Interviewer: The target is a HicB-like antitoxin domain-containing protein from Terriglobia, possibly a single domain of it: MEHYQALFEPDRKAGGYVVTFPDFGYGVTQGETDEEAMDMAQDLLMLTIGDYIREGKQLPAPSRRRRAKFRCVLLPALQSAKVDLYTAFLAAGLKKAEFARRIGIPKTHIERLFSLRHHSRLDQIEAALRVLGKRLHVEVRPAA

The starting design is a 66-residue minibinder: MDVEDLVDKWDRRVGRNKERSIEILERSLAELGDSEPEEREAIEAALAFLREPREEFLARVAREAA

The predicted pose of the binder on its target:
């Protein structure tokens, strides 16, 4: 999954940040500490991407901004894989019912695979991607 | 498009303290130099979103869904 950057605008008086995602055009959140602001940014990102998925919309392309106030916000690995599955599904041009048939599962199980709130099994995500001619690649990188 | 979904989308995406967020962003914008166009753009977009009355946002989204 390509990463979205958020603007972290400091509250110089009280500490913490106001956070917004330039690529989405809506949504603002806040945190009183650096850690809370990142947690809230991740929550806002999941909510916003979830809106797009529920509406069947293509996600905006992430822009790249060089200033330090623009920080990458990462989704957890499972949600990132589900976003990548959703993107591949849209690119394939299939209806959900046809996609479910090709995988060999009920249509309601497709909805679970696309739901960022549902804890899908990794092998189910891999099977769905295989139908789309895709493979999941996993990397482990040092923490910041 | 479900109006309740749109209302939930707006309320949960404005944050806990809209007025404080506007205050912080306005101060940052006032202090921002000409060499920061990407930050200026992001702050202005966030302010536009926060200042848009809820009713106007919902009406605009409803028109686009029709």
């Amino acid at each position: 999954m390509e990463h979205y950057q958020a603007l972290f605008e400091p509250d110089r008086k009280a500490g913490g940040y106001v956070v917004t995602f330039p690529d989405f055009g809506y949504g603002v959140t806040q945190g009183e500490t650096d850690e809370e602001a990142m947690d809230m940014a991740q929550d806002l990102l999941m909510l916003t991407i979830g809106d797009y998925i529920r509406e069947g919309k293509q996600l905006p392309a992430p822009s790249r901004r060089r200033r330090a106030k623009f920080r990458c916000v990462l989704l957890p690995a499972l949600q990132s894989a589900k976003v990548d599955l959703y993107t591949a599904f849209l690119a394939a041009g299939l209806k959900k019912a046809e996609f479910a048939r090709r995988i060999g599962i009920p249509k309601t199980h497709i909805e679970r695979l696309f739901s960022l709130r549902h804890h899908s099994r990794l092998d189910q995500i891999e099977a769905a991607l295989r139908v789309l001619g895709k493979r999941l690649h996993v990397e482990v990188r040092p923490a910041a | 498009m479900d109006v309740e979904d749109l209302v939930d989308k707006w309320d949960r995406r404005v944050g806990r303290n809209k007025e404080r967020s506007i205050e912080i962003l306005e101060r940052s914008l006032a202090e921002l130099g000409d060499s920061e166009p990407e930050e200026r753009e992001a702050i202005e977009a966030a302010l536009a979103f926060l200042r848009e009355p809820r009713e106007e946002f919902l009406a605009r989204v409803a028109r686009e869904a029709a």

Where do they meet?

Designer: Binder helix 1 lies against the target's helical L44, L47 and D51. Helices 2 and 3 cover target strand residues L7, E9, V18, T20 and F70, reaching the loops around Y26 and R65. All structures and binding effects here come from prediction, not measurement.

Interviewer: How does N17->G/I43->V affect the bound state?

Designer: It is predicted to be essentially unaltered, so we keep the starting design. Binder loop residue N17 only grazes target Q30, and I43, in helix 3, only grazes target L7 and E9. The smaller replacements presumably have little to lose.

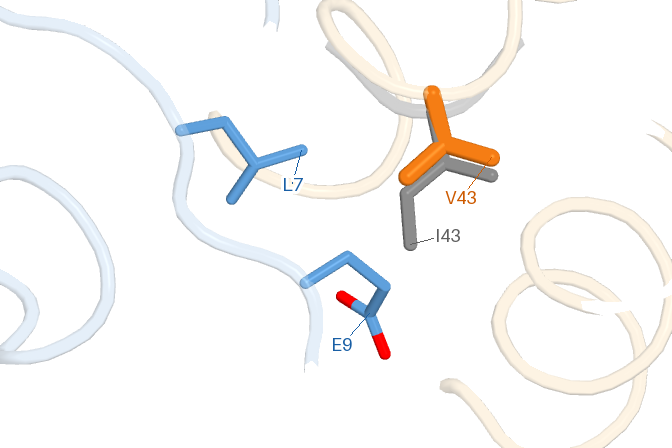
I43->V near target L7 and E9, with the old side chain gray, the new one orange and target residues blue. Here and below, any dashes link polar atoms that lie close in one sampled model; the discussion ignores those that don't recur across predictions.

Interviewer: Does E38->T/L50->E improve complementarity?

Designer: No, predicted binding worsens. In binder helix 3, T38 keeps the backbone hydrogen bond to target R65 but loses the packing against R65 and F70. E50 puts a charge where leucine met the target's nonpolar V28. Either could be costly.

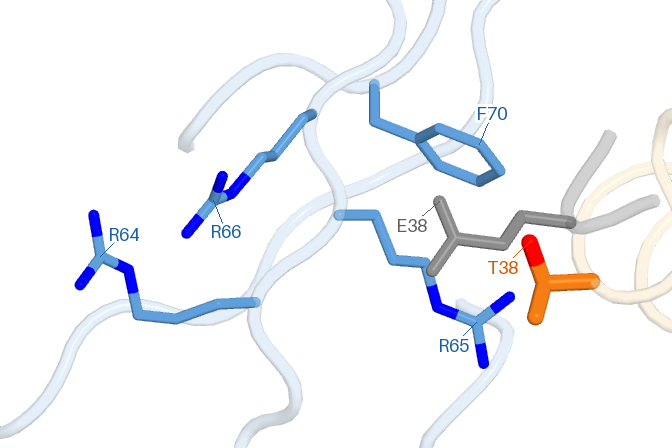
E38->T beside target R65 and F70.

Interviewer: Is binding lower or higher after I24->F/A42->Y?

Designer: Far lower in the prediction, with no reliable bound arrangement. Binder I24, in helix 2, rested on target D11 and V18, and A42, in helix 3, on target L7, P22 and F70. Aromatic rings may simply not fit.

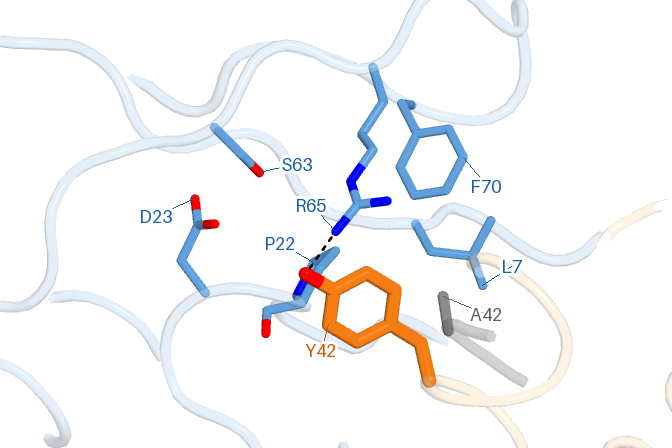
A42->Y among target L7, P22 and F70.

Interviewer: What does R13->I/I24->V do to the bound state?

Designer: It is predicted to be stabilised, making this the best design so far. In binder helix 1, I13 keeps arginine's packing on target Y26 and L44 and its backbone hydrogen bond with V28. It gives up target L47 and the D51 salt bridge, but escapes the like charge of R54. Binder V24 retains isoleucine's contacts. A nonpolar residue may suit position 13, though neither mutation is isolated.

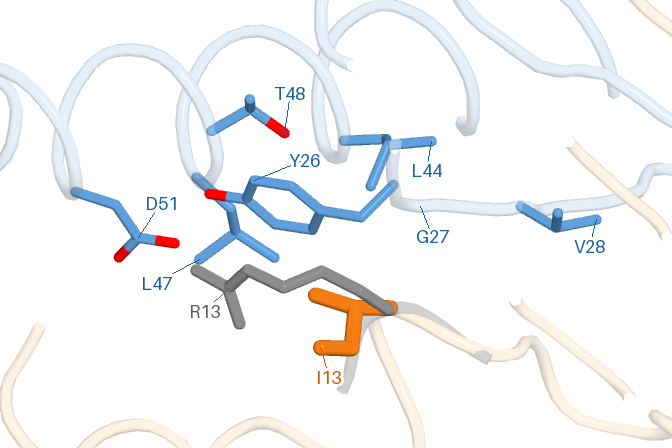
R13->I near target Y26, V28, L44 and D51.

Interviewer: Does R12->M/E36->D/F49->K give a better fit?

Designer: No, modelled binding worsens greatly. In binder helix 1, M12 trades a salt bridge with target D43 for contact with L44, while the binder's loop residue D36 still pairs with target R67. In helix 3, lysine replaces a ring lying across target Y26, G27 and V28. It finds hydrogen bonds, but they may not repay burying a charge.

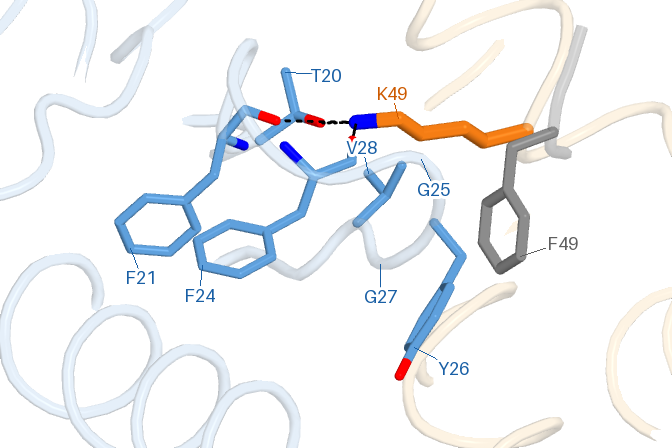
F49->K beside target T20, Y26 and V28.

Interviewer: Is binding weaker or stronger with D5->E/V14->A/A46->M?

Designer: Much weaker, as computed. In binder helix 1, E5 loses aspartate's salt bridge with target R54. Loop position 14 hardly contacts the target either way. Binder M46, in helix 3, extends beyond target T20 to Y26 and G27, possibly crowding a spot that alanine fitted.

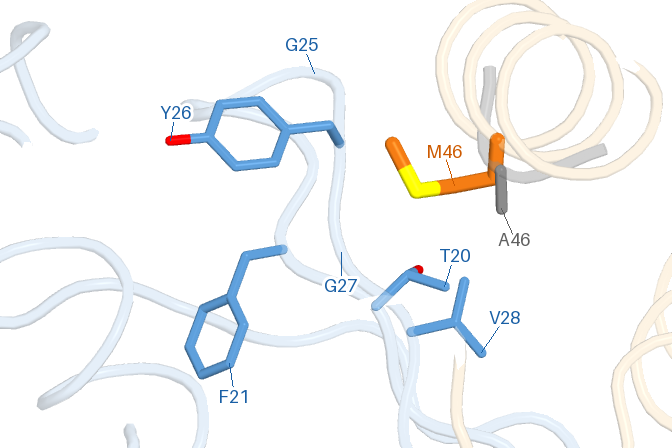
A46->M near target T20, Y26 and G27.

Interviewer: How would you characterise the bound state after R12->K/L25->R?

Designer: Severely destabilised in the prediction, with no dependable placement of the binder. Lysine preserves the charge that paired binder R12 with target D43. I suspect arginine more, since it replaces a helix 2 leucine packed against target V18 and E9.

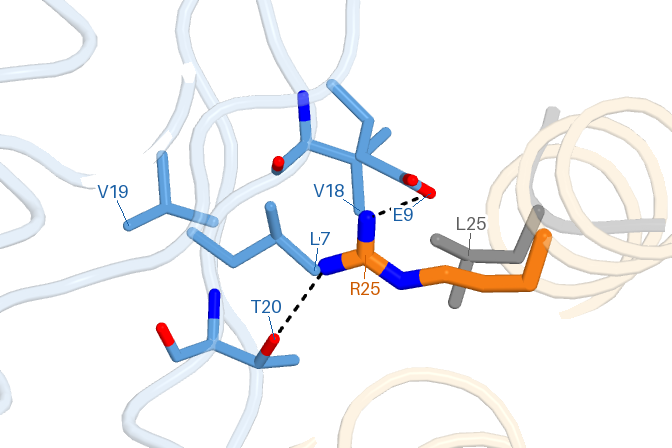
L25->R beside target E9 and V18.

Interviewer: Does M1->L/E38->T improve the interface?

Designer: No, binding is expected to worsen. The binder's terminal M1 lay against target Y26, D51 and E55, whereas L1 here just brushes R54 and E55. Binder T38 again loses the packing on target R65 and F70, perhaps because it is short and branched.

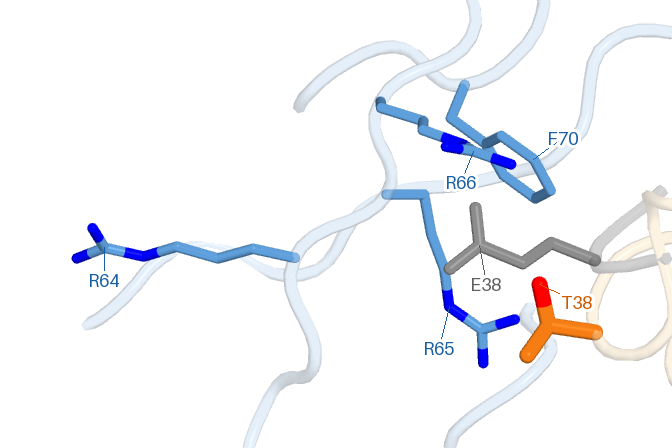
E38->T against target R65 and F70.

Interviewer: Is binding lower or higher after G15->P/R27->N?

Designer: Predicted binding is higher, and this becomes the best design so far. Binder P15 exchanges glycine's backbone hydrogen bond with target V28 for packing on V28 and T29, and may stiffen its loop. In helix 2, N27 removes a positive charge near target K13. Either could contribute.

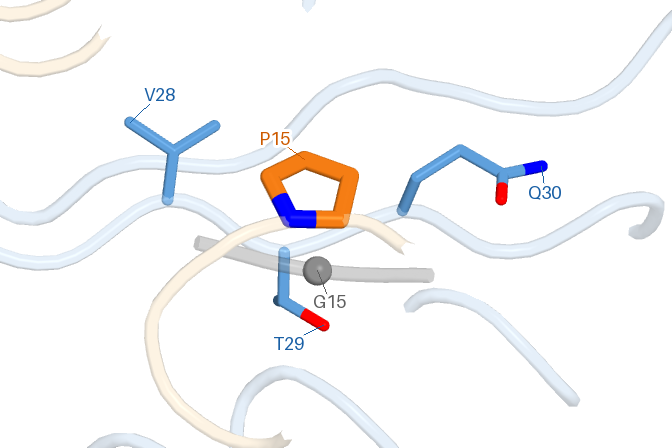
G15->P beside target V28 and T29.

Interviewer: How does the bound state respond to V14->M/V24->I?

Designer: It is predicted to be destabilised. Binder M14 skims target V28 as valine did, and I24 keeps the same partners, target D11 and V18. These contacts don't explain the decline.

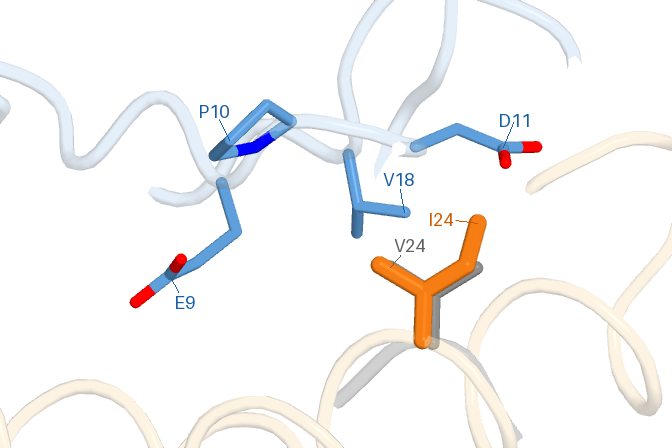
V24->I near target D11 and V18.

Interviewer: Does K9->E/R12->E/I13->R improve complementarity?

Designer: No, computed binding worsens. In binder helix 1, E9 and E12 lose the old salt bridges to target D51 and D43, and their packing on L47 loosens. Binder R13 pairs with target D51 again but also approaches R54, which may offset that attraction.

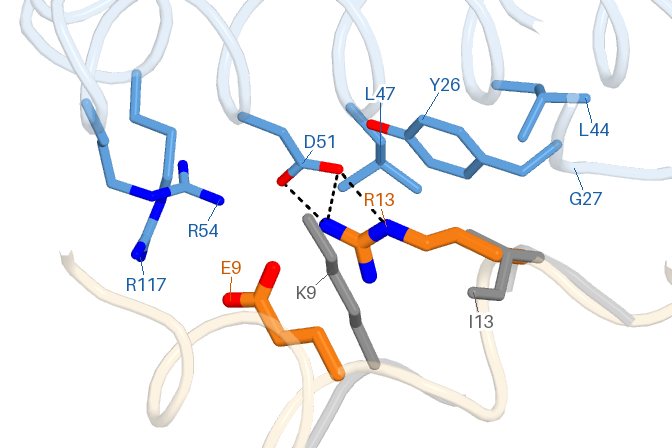
I13->R and K9->E near target L47, D51 and R54.

Interviewer: Does binding fall or rise with R20->Q/E38->D?

Designer: Neither; the prediction is essentially the same, so neither mutation is kept. In binder helix 2, Q20 replaces a salt bridge to target D11 with a hydrogen bond, and sheds the repulsion from K13. Binder D38 loses the backbone hydrogen bond but still packs on target R65 and F70. Threonine did the reverse, suggesting that packing matters more.

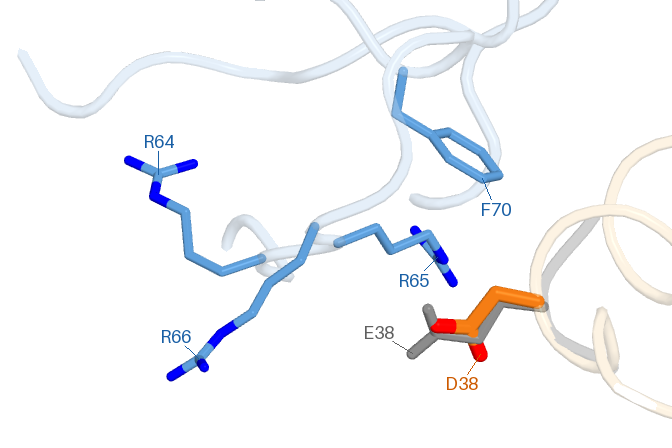
E38->D beside target R65 and F70.

Interviewer: What is the impact of E41->D/A42->S on the bound state?

Designer: It stays about the same in the model, and the best design so far stands. In binder helix 3, D41 loses only a glancing contact with target R65. S42 sits more loosely against target L7, P22 and F70, but is apparently small enough to be tolerated.

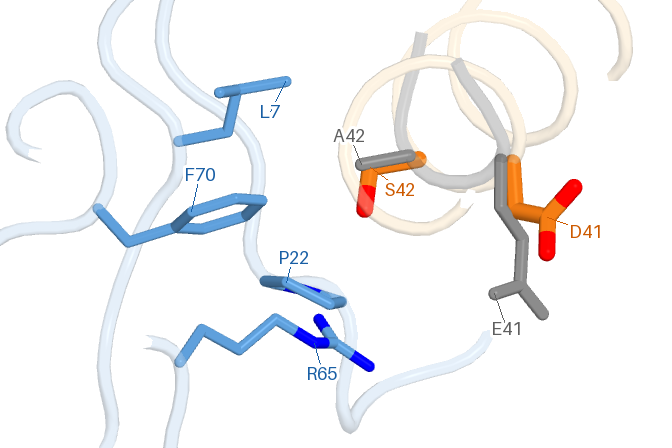
A42->S and E41->D near target L7, P22, R65 and F70.

Interviewer: Does V14->L/V24->I make the surfaces match better?

Designer: No, predicted binding worsens. Binder L14 remains at the fringe of target V28, and I24 still meets target D11 and V18. Again the contacts offer no clear cause.

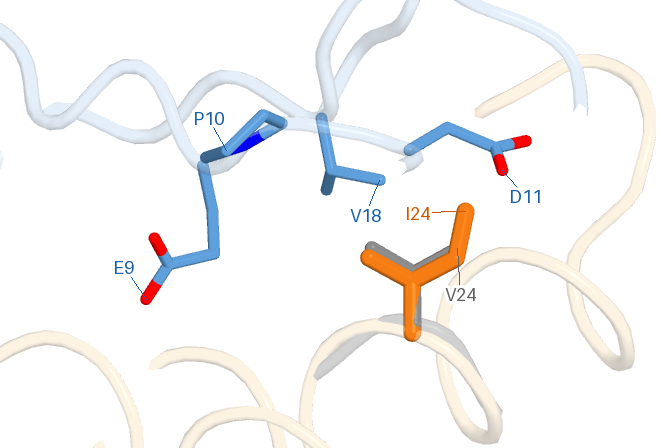
V24->I against target D11 and V18.

Interviewer: Is binding lower or higher after V14->Y/A46->V?

Designer: Lower, by prediction. Binder Y14 gains no firm contact, and V46 rests on target T20 as alanine did. Elsewhere, binder M1 loses its packing on target Y26 and D51. The added bulk might shift the binder.

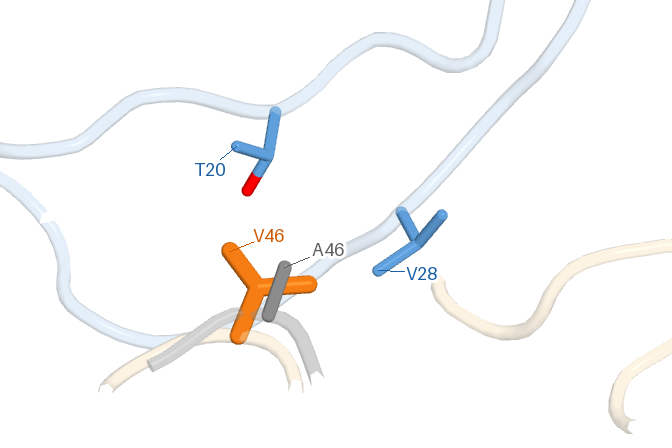
A46->V near target T20 and V28.

Interviewer: How does M1->L/K9->E/R12->E affect the bound state?

Designer: It is predicted to be stabilised, giving a new best design so far. Binder L1 packs on target Y26, D51 and Y52, exchanging methionine's E55 contact for Y52. Binder E9 pairs with target R54, which repelled lysine, though it now faces like-charged D51. E12 loses the bridge to target D43, and both glutamates pack on L47. The same glutamates fared worse alongside M1 and R13, and L1 fared worse alongside T38, so context seems important.

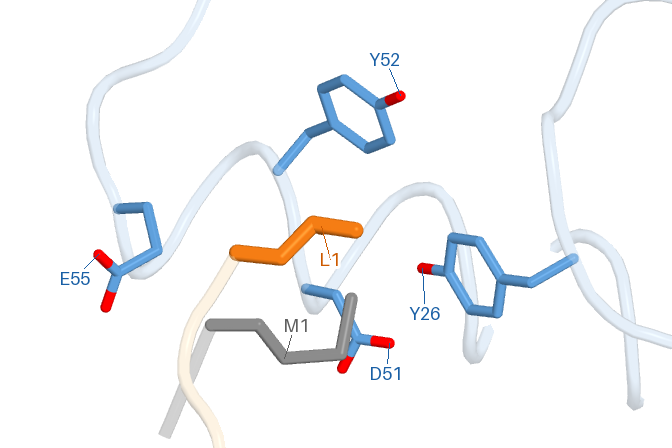
M1->L among target Y26, D51, Y52 and E55.

Interviewer: Does V24->I/E31->R improve complementarity?

Designer: No, modelled binding is about unchanged, so we keep the previous design. In binder helix 2, R31 forms a salt bridge with target E9 but is repelled by target K69 and R12, glutamate's former partner. Binder I24 keeps valine's contacts. Its apparent harmlessness here casts suspicion on position 14 in the earlier pairings.

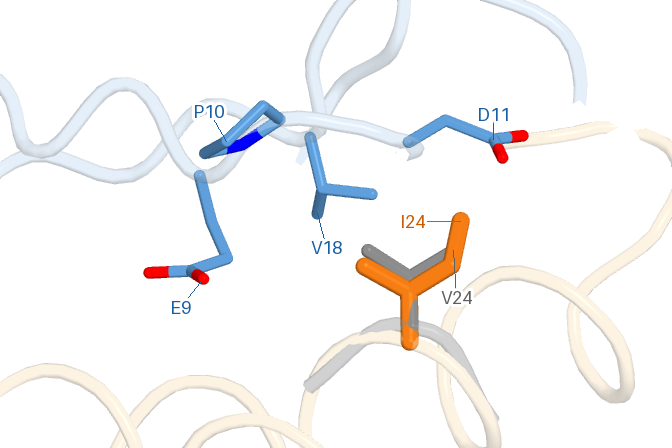
V24->I beside target E9, D11 and V18.

Interviewer: Is binding weaker or stronger after E9->W/E41->D/F57->R?

Designer: Far weaker, as predicted. Binder W9 touches target D51 but loses the R54 salt bridge and L47 packing. In helix 4, R57 gives up phenylalanine's packing on target Y26, which binder L1 also leaves. D41 was tolerated before, so the other two mutations are likelier causes.

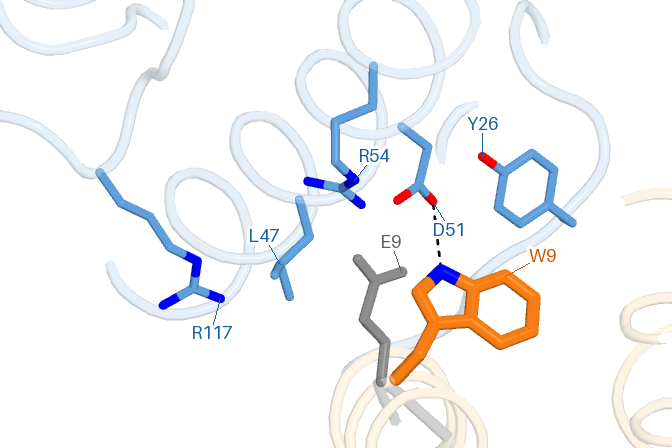
E9->W near target L47, D51 and R54.

Interviewer: What happens to the bound state with D2->E/F49->L?

Designer: It is predicted to be strongly destabilised. Near the binder's terminus, E2 loses aspartate's contact with target E55, and L1 leaves target Y26 and Y52. Binder L49 still touches target Y26, G27 and V28, but may cover them less well than a flat ring.

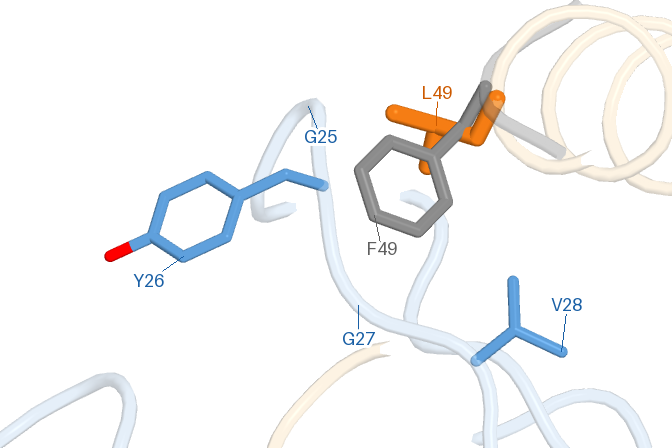
F49->L beside target Y26, G27 and V28.

Interviewer: Which design comes out best overall?

Designer: The one carrying M1->L/K9->E/R12->E/R13->I/G15->P/I24->V/R27->N. It is predicted to bind far better than the start, with a confidently modelled interface: LDVEDLVDEWDEIVPRNKERSIEVLENSLAELGDSEPEEREAIEAALAFLREPREEFLARVAREAA

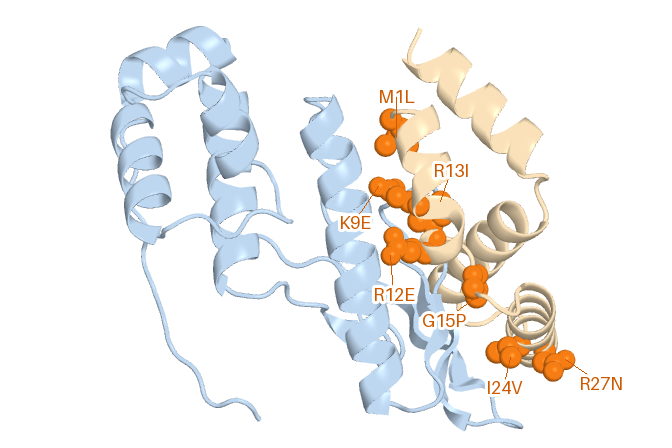
The whole final complex, with the target pale blue, the binder pale orange and side chains that differ from the start as orange spheres.

Interviewer: What does this target want from a binder?

Designer: Mutations came in groups, so each preference is an inference. The predictions favor nonpolar cover around target Y26, V28 and L44, from binder L1, L6, I13, P15, F49, L50 and F57, with an aromatic ring at 49. Against target V18, they favor aliphatic residues at binder 24 and 25. Binder 42 and 46 do best small, and 38 as an acid that packs on target R65 and F70. Binder D5 and E9 pair with target R54, with E9 favored in the company of L1, E12 and I13.

The predictions disfavor charges at binder 25, 49, 50 and 57, bulk at 42 and 46, threonine at 38, and replacing V14. Above all, they favor preserving close packing, even at the price of a salt bridge.